Side-chain replacements in a minibinder against ribosomal protein bL17

The target is the bacterial large ribosomal subunit protein bL17, with the sequence: MSRHRINGRKLGRNTNQRKALFKGLLNSLIIQEELKTTQTKAKAVQRLFDQLVTKAKPSTVHARRLLHAFLGNKNSVNKLVDDLIKRFGQRQSGFTRVTKLGLRRGDNAQIVKLELVDKSTPDSKQTQETTKSPKETTKNPKN

The starting design is a minibinder of 69 residues, with the sequence: SLLEYLQENLAEVQGLLPYYEKKAAEYEEKYKNDPDEDFYYMSAYMNRFFANTLKMEIREYEAQIKAVQ

Folding the sequences together gives this model.
């Protein structure tokens, strides 16, 4: 096996392959709410997901457009912005957890499950009934 | 009006751009110093992608504003 014998060139590692791998992992995490991968990849995906959640929180038209352009999967963006953001509520970090599953045969890479901390939780504690008296100024954004 | 709509969107996009340029530069520097760290590479790529997309949107809004004036 000569994959890693050429130190001046890393086998299977180029910019397009790395981009595709991590975009795929992010899309899978959003859609499936869990995935299995190596511990090293899971750490990177976990941090990238935190950045995506932060980007999605404003729910602006521009945030949604940027996410669509980057992820390339409309279903993933819709789920992130319309579902997952609401489930996370006031949480600012720690959106995922990692569980060790054992070592992969061959190279002994630590395999982990990366999953959302708030999977499929019934949401019955919305505080909408205690919102402040709606004293909103009517703004004419367009005439 | 159309002009007000375009000006408001331009201002929003202009306000977002510095954040993503700063983040892109930050992680591009970290990637340079640790090129095997996947997070630094991907974060630099993602934030630069967002910054470049916002720059293109700014140019599009500026052109539309010029056309209606």
């Amino acid at each position: 096996m000569s994959r890693h014998r050429i130190n001046g060139r890393k086998l299977g590692r180029n910019t397009n392959q790395r981009k595709a791998l991590f975009k795929g992992l992010l899309n899978s995490l959003i859609i499936q709410e869990e995935l299995k991968t190596t511990q090293t990849k899971a750490k990177a995906v976990q941090r990238l997901f935190d950045q995506l959640v932060t980007k999605a929180k404003p729910s602006t038209v521009h945030a949604r457009r940027l996410l669509h352009a980057f992820l390339g999967n409309k279903n993933s963006v819709n789920k992130l912005v319309d579902d997952l953001i609401k489930r996370f509520g006031q949480r600012q970090s720690g959106f995922t957890r990692v569980t060790k599953l054992g070592l992969r045969r061959g190279d002994n890479a630590q395999i982990v499950k990366l999953e959302l901390v708030d999977k499929s939780t019934p949401d019955s504690k919305q505080t909408q009934e205690t919102t402040k008296s709606p004293k909103e100024t009517t703004k004419n954004p367009k005439n | 009006s159309l002009l007000e709509y375009l000006q408001e969107n331009l201002a929003e996009v202009q306000g977002l751009l510095p954040y993503y340029e700063k983040k892109a530069a930050e992680y591009e520097e970290k990637y340079k110093n640790d090129p095997d760290e996947d997070f630094y590479y991907m974060s630099a790529y993602m934030n630069r992608f967002f910054a470049n997309t916002l720059k293109m949107e700014i140019r599009e809004y500026e052109a539309q504003i010029k056309a209606v004036q």

The site on the target is largely helical and mixes basic with hydrophobic side chains. Target R18, K19 and F22 lie toward one end, L48, Q51, K55 and F70 near the middle, and H62, R65 and L66 toward the other end. The binder lays its second helix along this surface, with further contacts from its first helix and the connecting loop. All structures and binding outcomes described here are computed predictions, and none comes from an experiment.

Each mutant carries one replacement in the binder and is compared with the template, meaning the best design up to that point. The starting design is the first template.

1. D36->Y, in the binder's loop, is predicted to leave binding about the same. The aspartate forms a salt bridge with target K10, whereas the tyrosine only grazes target H4. Elsewhere, a salt bridge appears between binder E57 and target R65. The pairing with K10 may be worth little, or its loss may be offset, and the template keeps D36.

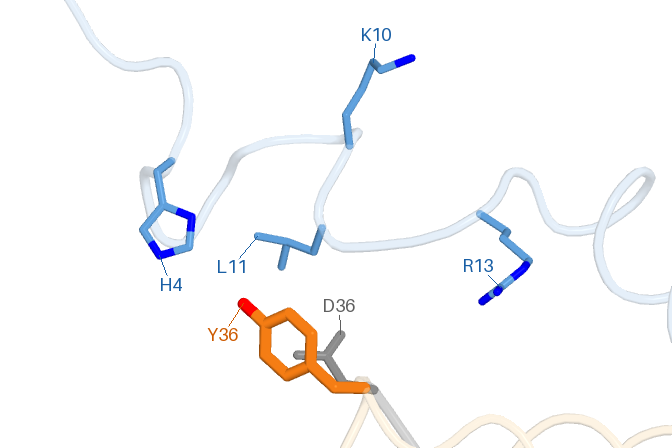
The replacement D36->Y, with the old side chain in gray, the new one in orange and target H4, K10, L11 and R13 in blue. Here and below, any dashes link polar atoms that lie close in one sampled model; the text goes by what most predictions agree on, which may be fewer bonds.

2. Y41->Q, early in the second helix, is computed to be neutral. The tyrosine lies against target T15, R18 and K19. Glutamine keeps only R18, to which it adds a hydrogen bond, and binder E57 again pairs with target R65. The new polar contacts may make up for the lost packing. The template is unchanged.

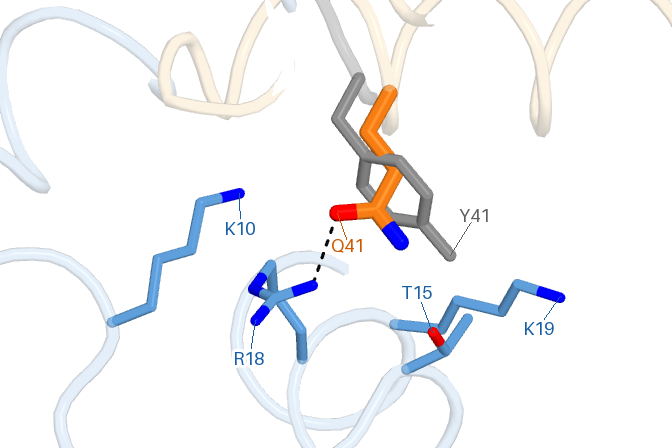
Y41->Q beside target K10, T15, R18 and K19.

3. The Y41->F mutant is predicted to bind more tightly. Phenylalanine rests on target T15, R18 and K19 just as tyrosine does, so the contacts alone do not explain the gain. Tyrosine and glutamine both end in polar groups, and one inference is that a wholly nonpolar ring better suits the threonine methyl group and the hydrocarbon stems of arginine and lysine. F41 is carried into the template.

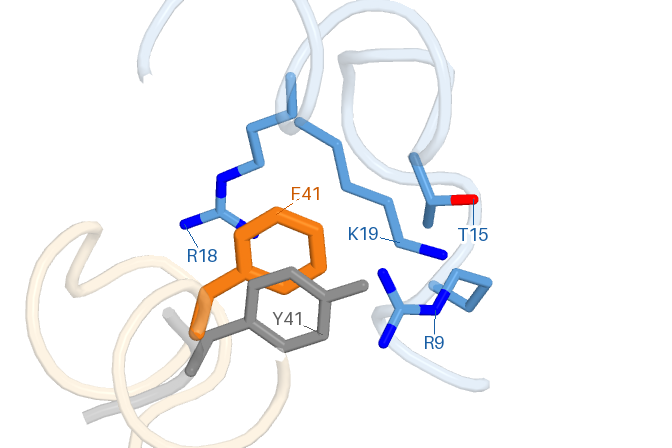
Y41->F with target R9, T15, R18 and K19.

4. For E57->M, farther along the second helix, the predicted effect is positive. In the template the glutamate only brushes target H62 and R65, while methionine settles against target R65 and L66. Binder E12 and Y61 also gain hydrogen bonds to target H62. A flexible, uncharged side chain probably covers the leucine and the arginine stem better than a carboxylate, which is costly to remove from water. M57 joins F41 in the template.

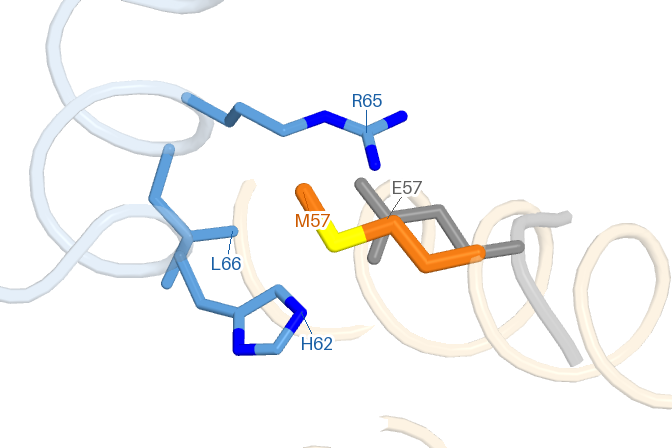
E57->M near target H62, R65 and L66.

5. F39->E, near the start of the second helix, makes no appreciable difference to predicted binding. The phenylalanine spans target A44, R47, L48 and Q51, and glutamate retains A44 and R47. Binder N47 meanwhile gains a hydrogen bond to target Q51. That bond, together with a negative charge near target R47, may compensate for the missing ring. The template retains F39.

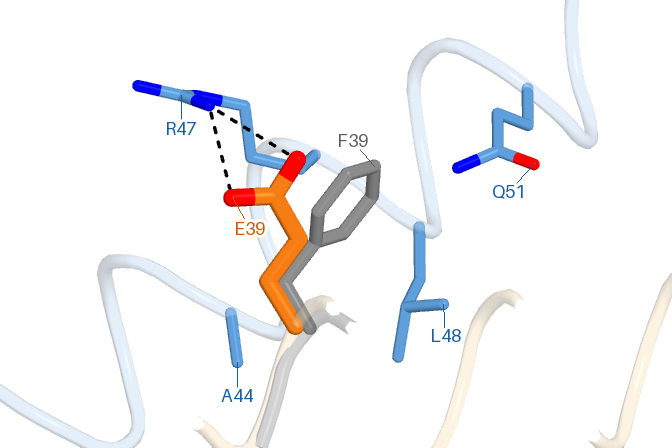
F39->E among target A44, R47, L48 and Q51.

6. The loop replacement E37->I is neither favored nor disfavored by the calculation. Both side chains make only glancing contact with target R18. Exchanging a charge for a branched hydrocarbon presumably matters little where so little of the side chain meets the target, and E37 stays.

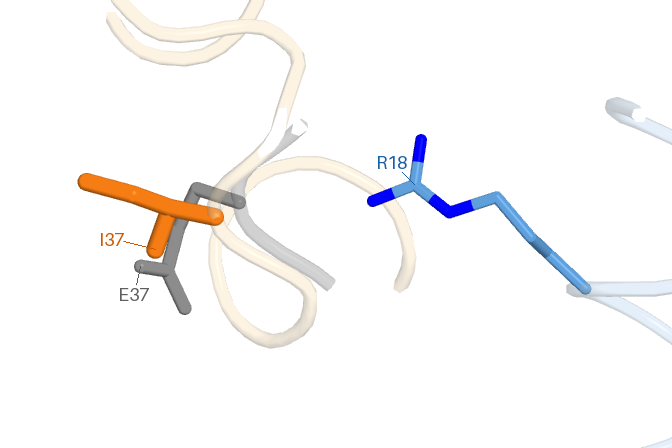
E37->I and target R18.

7. With Y45->Q, in the second helix, the design is predicted to bind more weakly. The tyrosine fits against target K19, K23 and F70 and forms a hydrogen bond with K23, whereas glutamine reaches only K19. New contacts from binder M42 to target F70 and from binder T53 to target A69 do not repair the loss. The site appears to suit a large ring with a polar tip, although this mutant cannot separate the value of the ring from that of the hydroxyl. Y45 remains in the template.

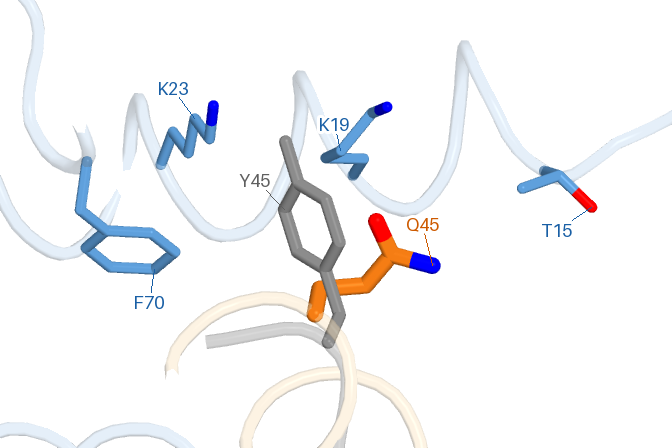
Y45->Q alongside target T15, K19, K23 and F70.

8. M57->Y is predicted to bind about as tightly as the template. Tyrosine preserves the methionine's packing against target R65 and L66 and also lies on target H62. Since both residues fare better than glutamate, the position seems to call for an uncharged side chain with ample nonpolar surface, whether chain or ring. Methionine is kept.

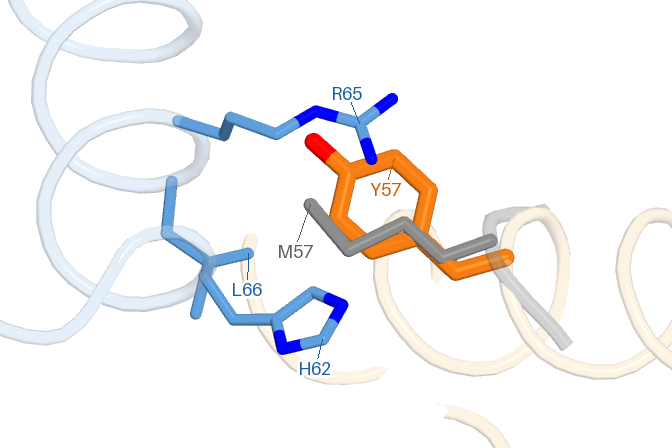
M57->Y with target H62, R65 and L66.

9. F49->V, in the middle of the second helix, is favored by the calculation. The smaller valine touches the same target residues, A69 and F70. Around it, binder M42 gains contact with target F70 and binder T53 with target A69, while binder F50 loses its contact with F70. A compact side chain may let the helix seat better on this patch, where a ring could be bulkier than needed. V49 is adopted alongside F41 and M57.

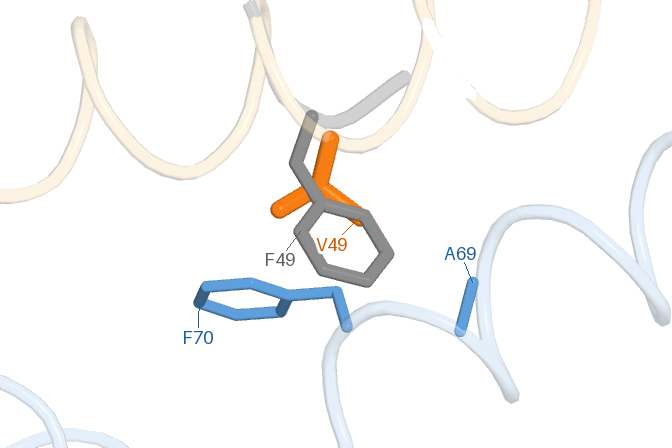
F49->V opposite target A69 and F70.

10. The predicted effect of V49->L is negligible. Leucine also sits on target A69 and F70. Binder F50 regains target F70 as binder T53 loses target A69, which looks like an even exchange. Either aliphatic residue thus appears to suit this patch better than phenylalanine, and the template continues with valine.

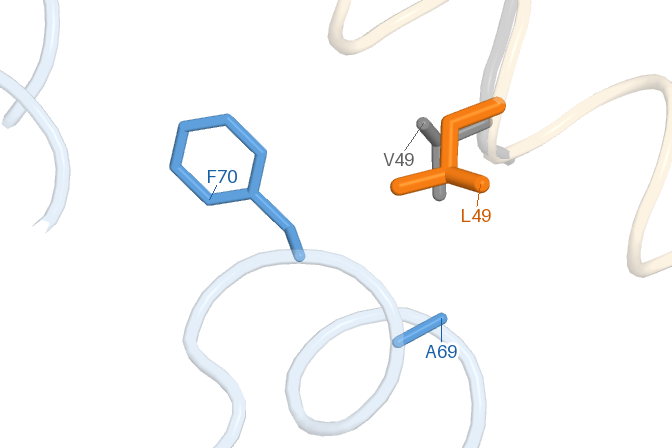
V49->L beside target A69 and F70.

11. E60->D, late in the second helix, leaves computed binding essentially unchanged. The glutamate forms a salt bridge with target R65, which aspartate, shorter by a methylene group, scarcely reaches. The charge is conserved, so the result suggests only that close pairing is unnecessary. E60 is retained.

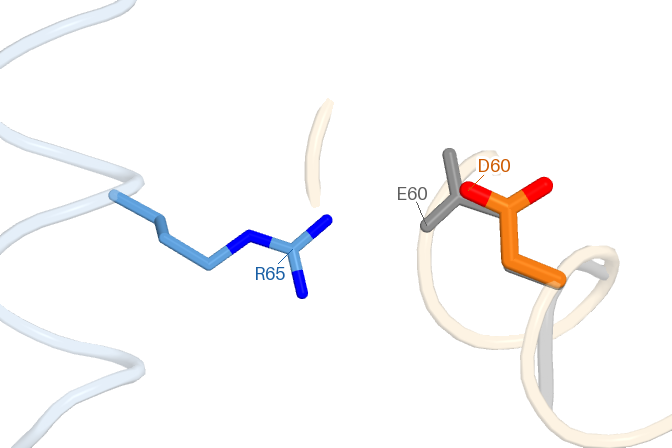
E60->D and target R65.

12. E60->Q is computed to be neutral. Glutamine has the length of glutamate without its charge, and it gives up the salt bridge to target R65 without finding any lasting contact. Taken with the aspartate mutant, this implies that neither the bridge nor the charge contributes much, as is common for ion pairs exposed to water. The template stands.

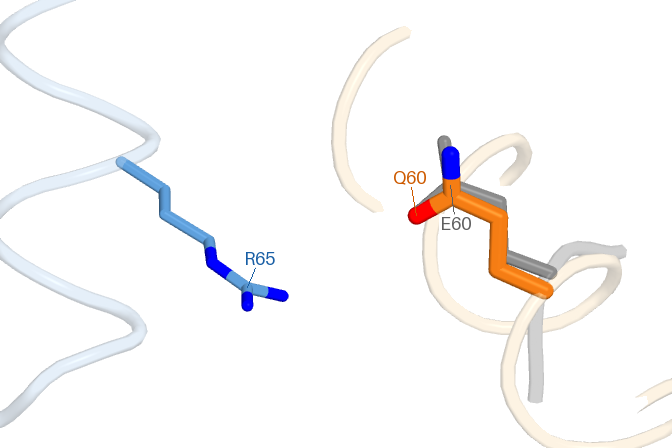
E60->Q shown with target R65.

13. Y27->N, in the first helix, has no clear effect on predicted affinity. The tyrosine forms a hydrogen bond with target Q51, and the much shorter asparagine makes no persistent contact with the target. Water may satisfy Q51 about as well as the hydroxyl does. Y27 stays in place.

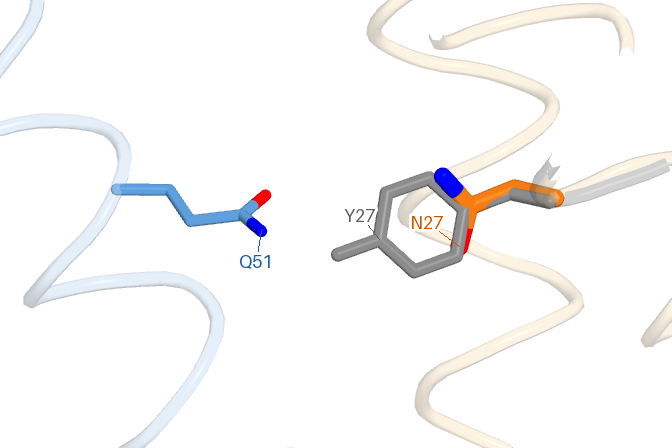
Y27->N and target Q51.

14. S43->P, in the second helix, is computed to be unfavorable. The serine's hydrogen bond to target Q51 gives way to proline packing against target L48. Binder F39 also loses target L48 and Q51, and the backbone of binder D36 loses a hydrogen bond to target R18. Proline lacks the amide hydrogen needed for helical hydrogen bonding, so these wider losses plausibly reflect distortion of the helix and the adjoining loop. The replacement is not carried forward.

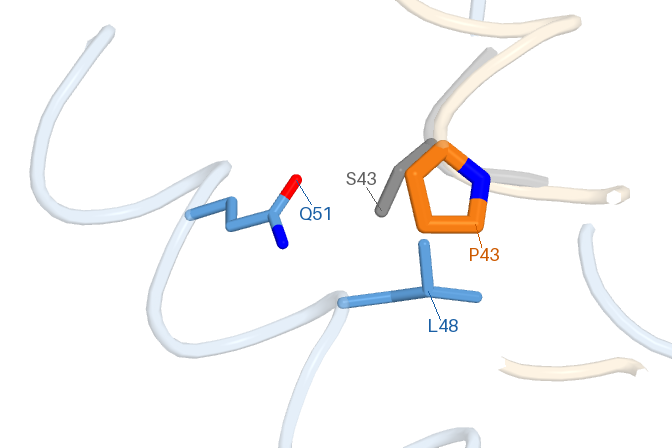
S43->P near target L48 and Q51.

15. The F50->E mutant, altered midway along the second helix, is on a par with the template in predicted binding. Like the ring, glutamate lies against target K55 and L66, and it adds a salt bridge to K55. Binder Y20 shifts from target K55 to L66, binder M46 gains target K55, and binder Y31 forms a hydrogen bond with target R9. In return, binder V49 parts from target F70 and binder M57 from target H62. The gains and losses seem to cancel, and F50 is kept.

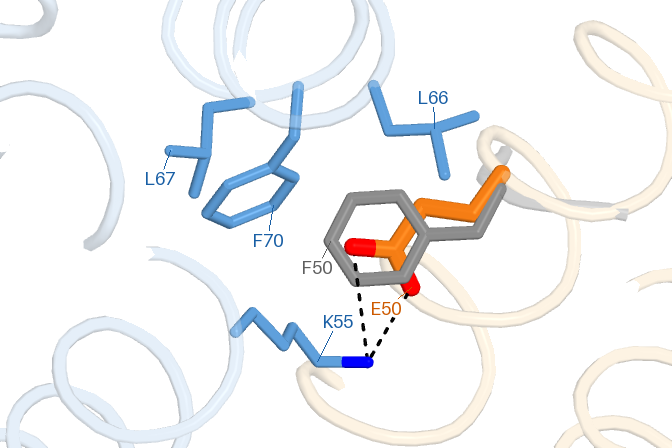
F50->E among target K55, L66, L67 and F70.

16. For S43->Q, the calculation shows no real preference. Glutamine loses the serine's hydrogen bond and only skims target L48 and Q51, while binder Y27 and M46 also lose their contacts with Q51. Because the hydrogen bond can go without a predicted penalty, the cost of proline is more likely to arise from its effect on the backbone. The template keeps S43.

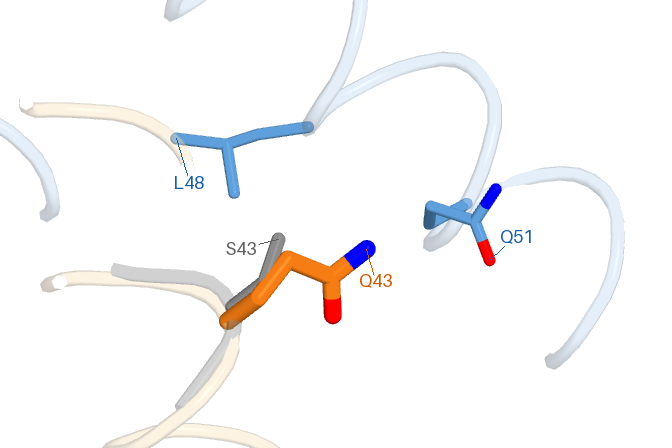
S43->Q with target L48 and Q51.

17. D38->V, at the start of the second helix, is predicted to bind much as the template does. The aspartate forms a salt bridge with target R18 and leans on target F22. Valine keeps F22 and adds target A44, but the bridge disappears, as do the backbone hydrogen bonds from binder P35 and D36 to R18. Nonpolar packing apparently substitutes for these polar contacts without surpassing them, and D38 remains.

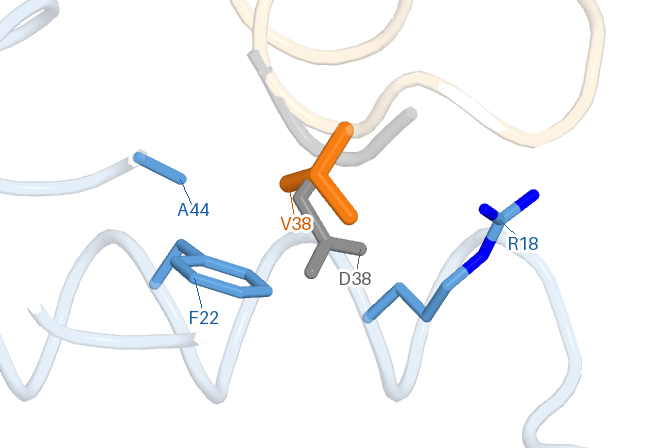
D38->V beside target R18, F22 and A44.

18. V13->L, in the first helix, has a neutral predicted effect. Both residues rest against target H62. With the larger leucine, binder E12 loses its hydrogen bond and packing with H62, and binder M57 loses target L66. The contacts do not show why these losses carry no evident cost. V13 is retained.

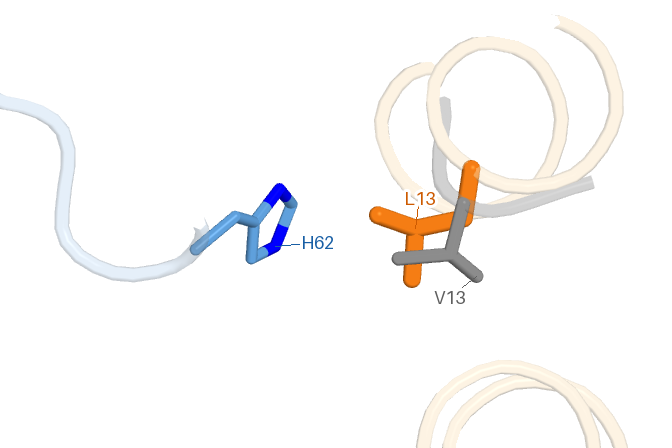
V13->L and target H62.

The best design of the series is Y41->F/F49->V/E57->M. It is predicted to bind far more tightly than the starting design, and its interface is modelled with confidence.

Its sequence is: SLLEYLQENLAEVQGLLPYYEKKAAEYEEKYKNDPDEDFYFMSAYMNRVFANTLKMMIREYEAQIKAVQ

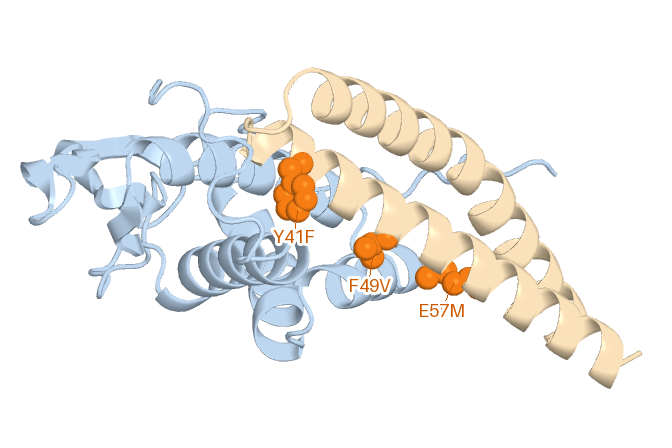
The whole complex of Y41->F/F49->V/E57->M, with the target in pale blue, the binder in pale orange and the side chains that differ from the start as orange spheres.

Against this target, the predictions favor an unbroken helix that presents well-sized, mostly nonpolar side chains, even where the facing residues are lysine and arginine. Binder position 41 does best with phenylalanine against target T15, R18 and K19, and position 45 with tyrosine against target K19, K23 and F70. Position 49 favors an aliphatic residue, valine or leucine, over target A69 and F70. Position 57 favors a sizeable uncharged residue, methionine or tyrosine, across target H62, R65 and L66. Binder M42, M46, T53 and L54 complete the modelled packing face, though no mutant tests them.

The calculation is largely indifferent to the replacements tried at binder positions 13, 27, 36, 37, 38 and 60, and it tolerates glutamate at 39 or 50, each beside a basic target residue. Individual salt bridges appear to offer little net gain despite the basic surface. What the predictions disfavor in the binder is proline at helical position 43 and glutamine in place of the ring at 45, along with tyrosine or glutamine at 41, phenylalanine at 49 and glutamate at 57.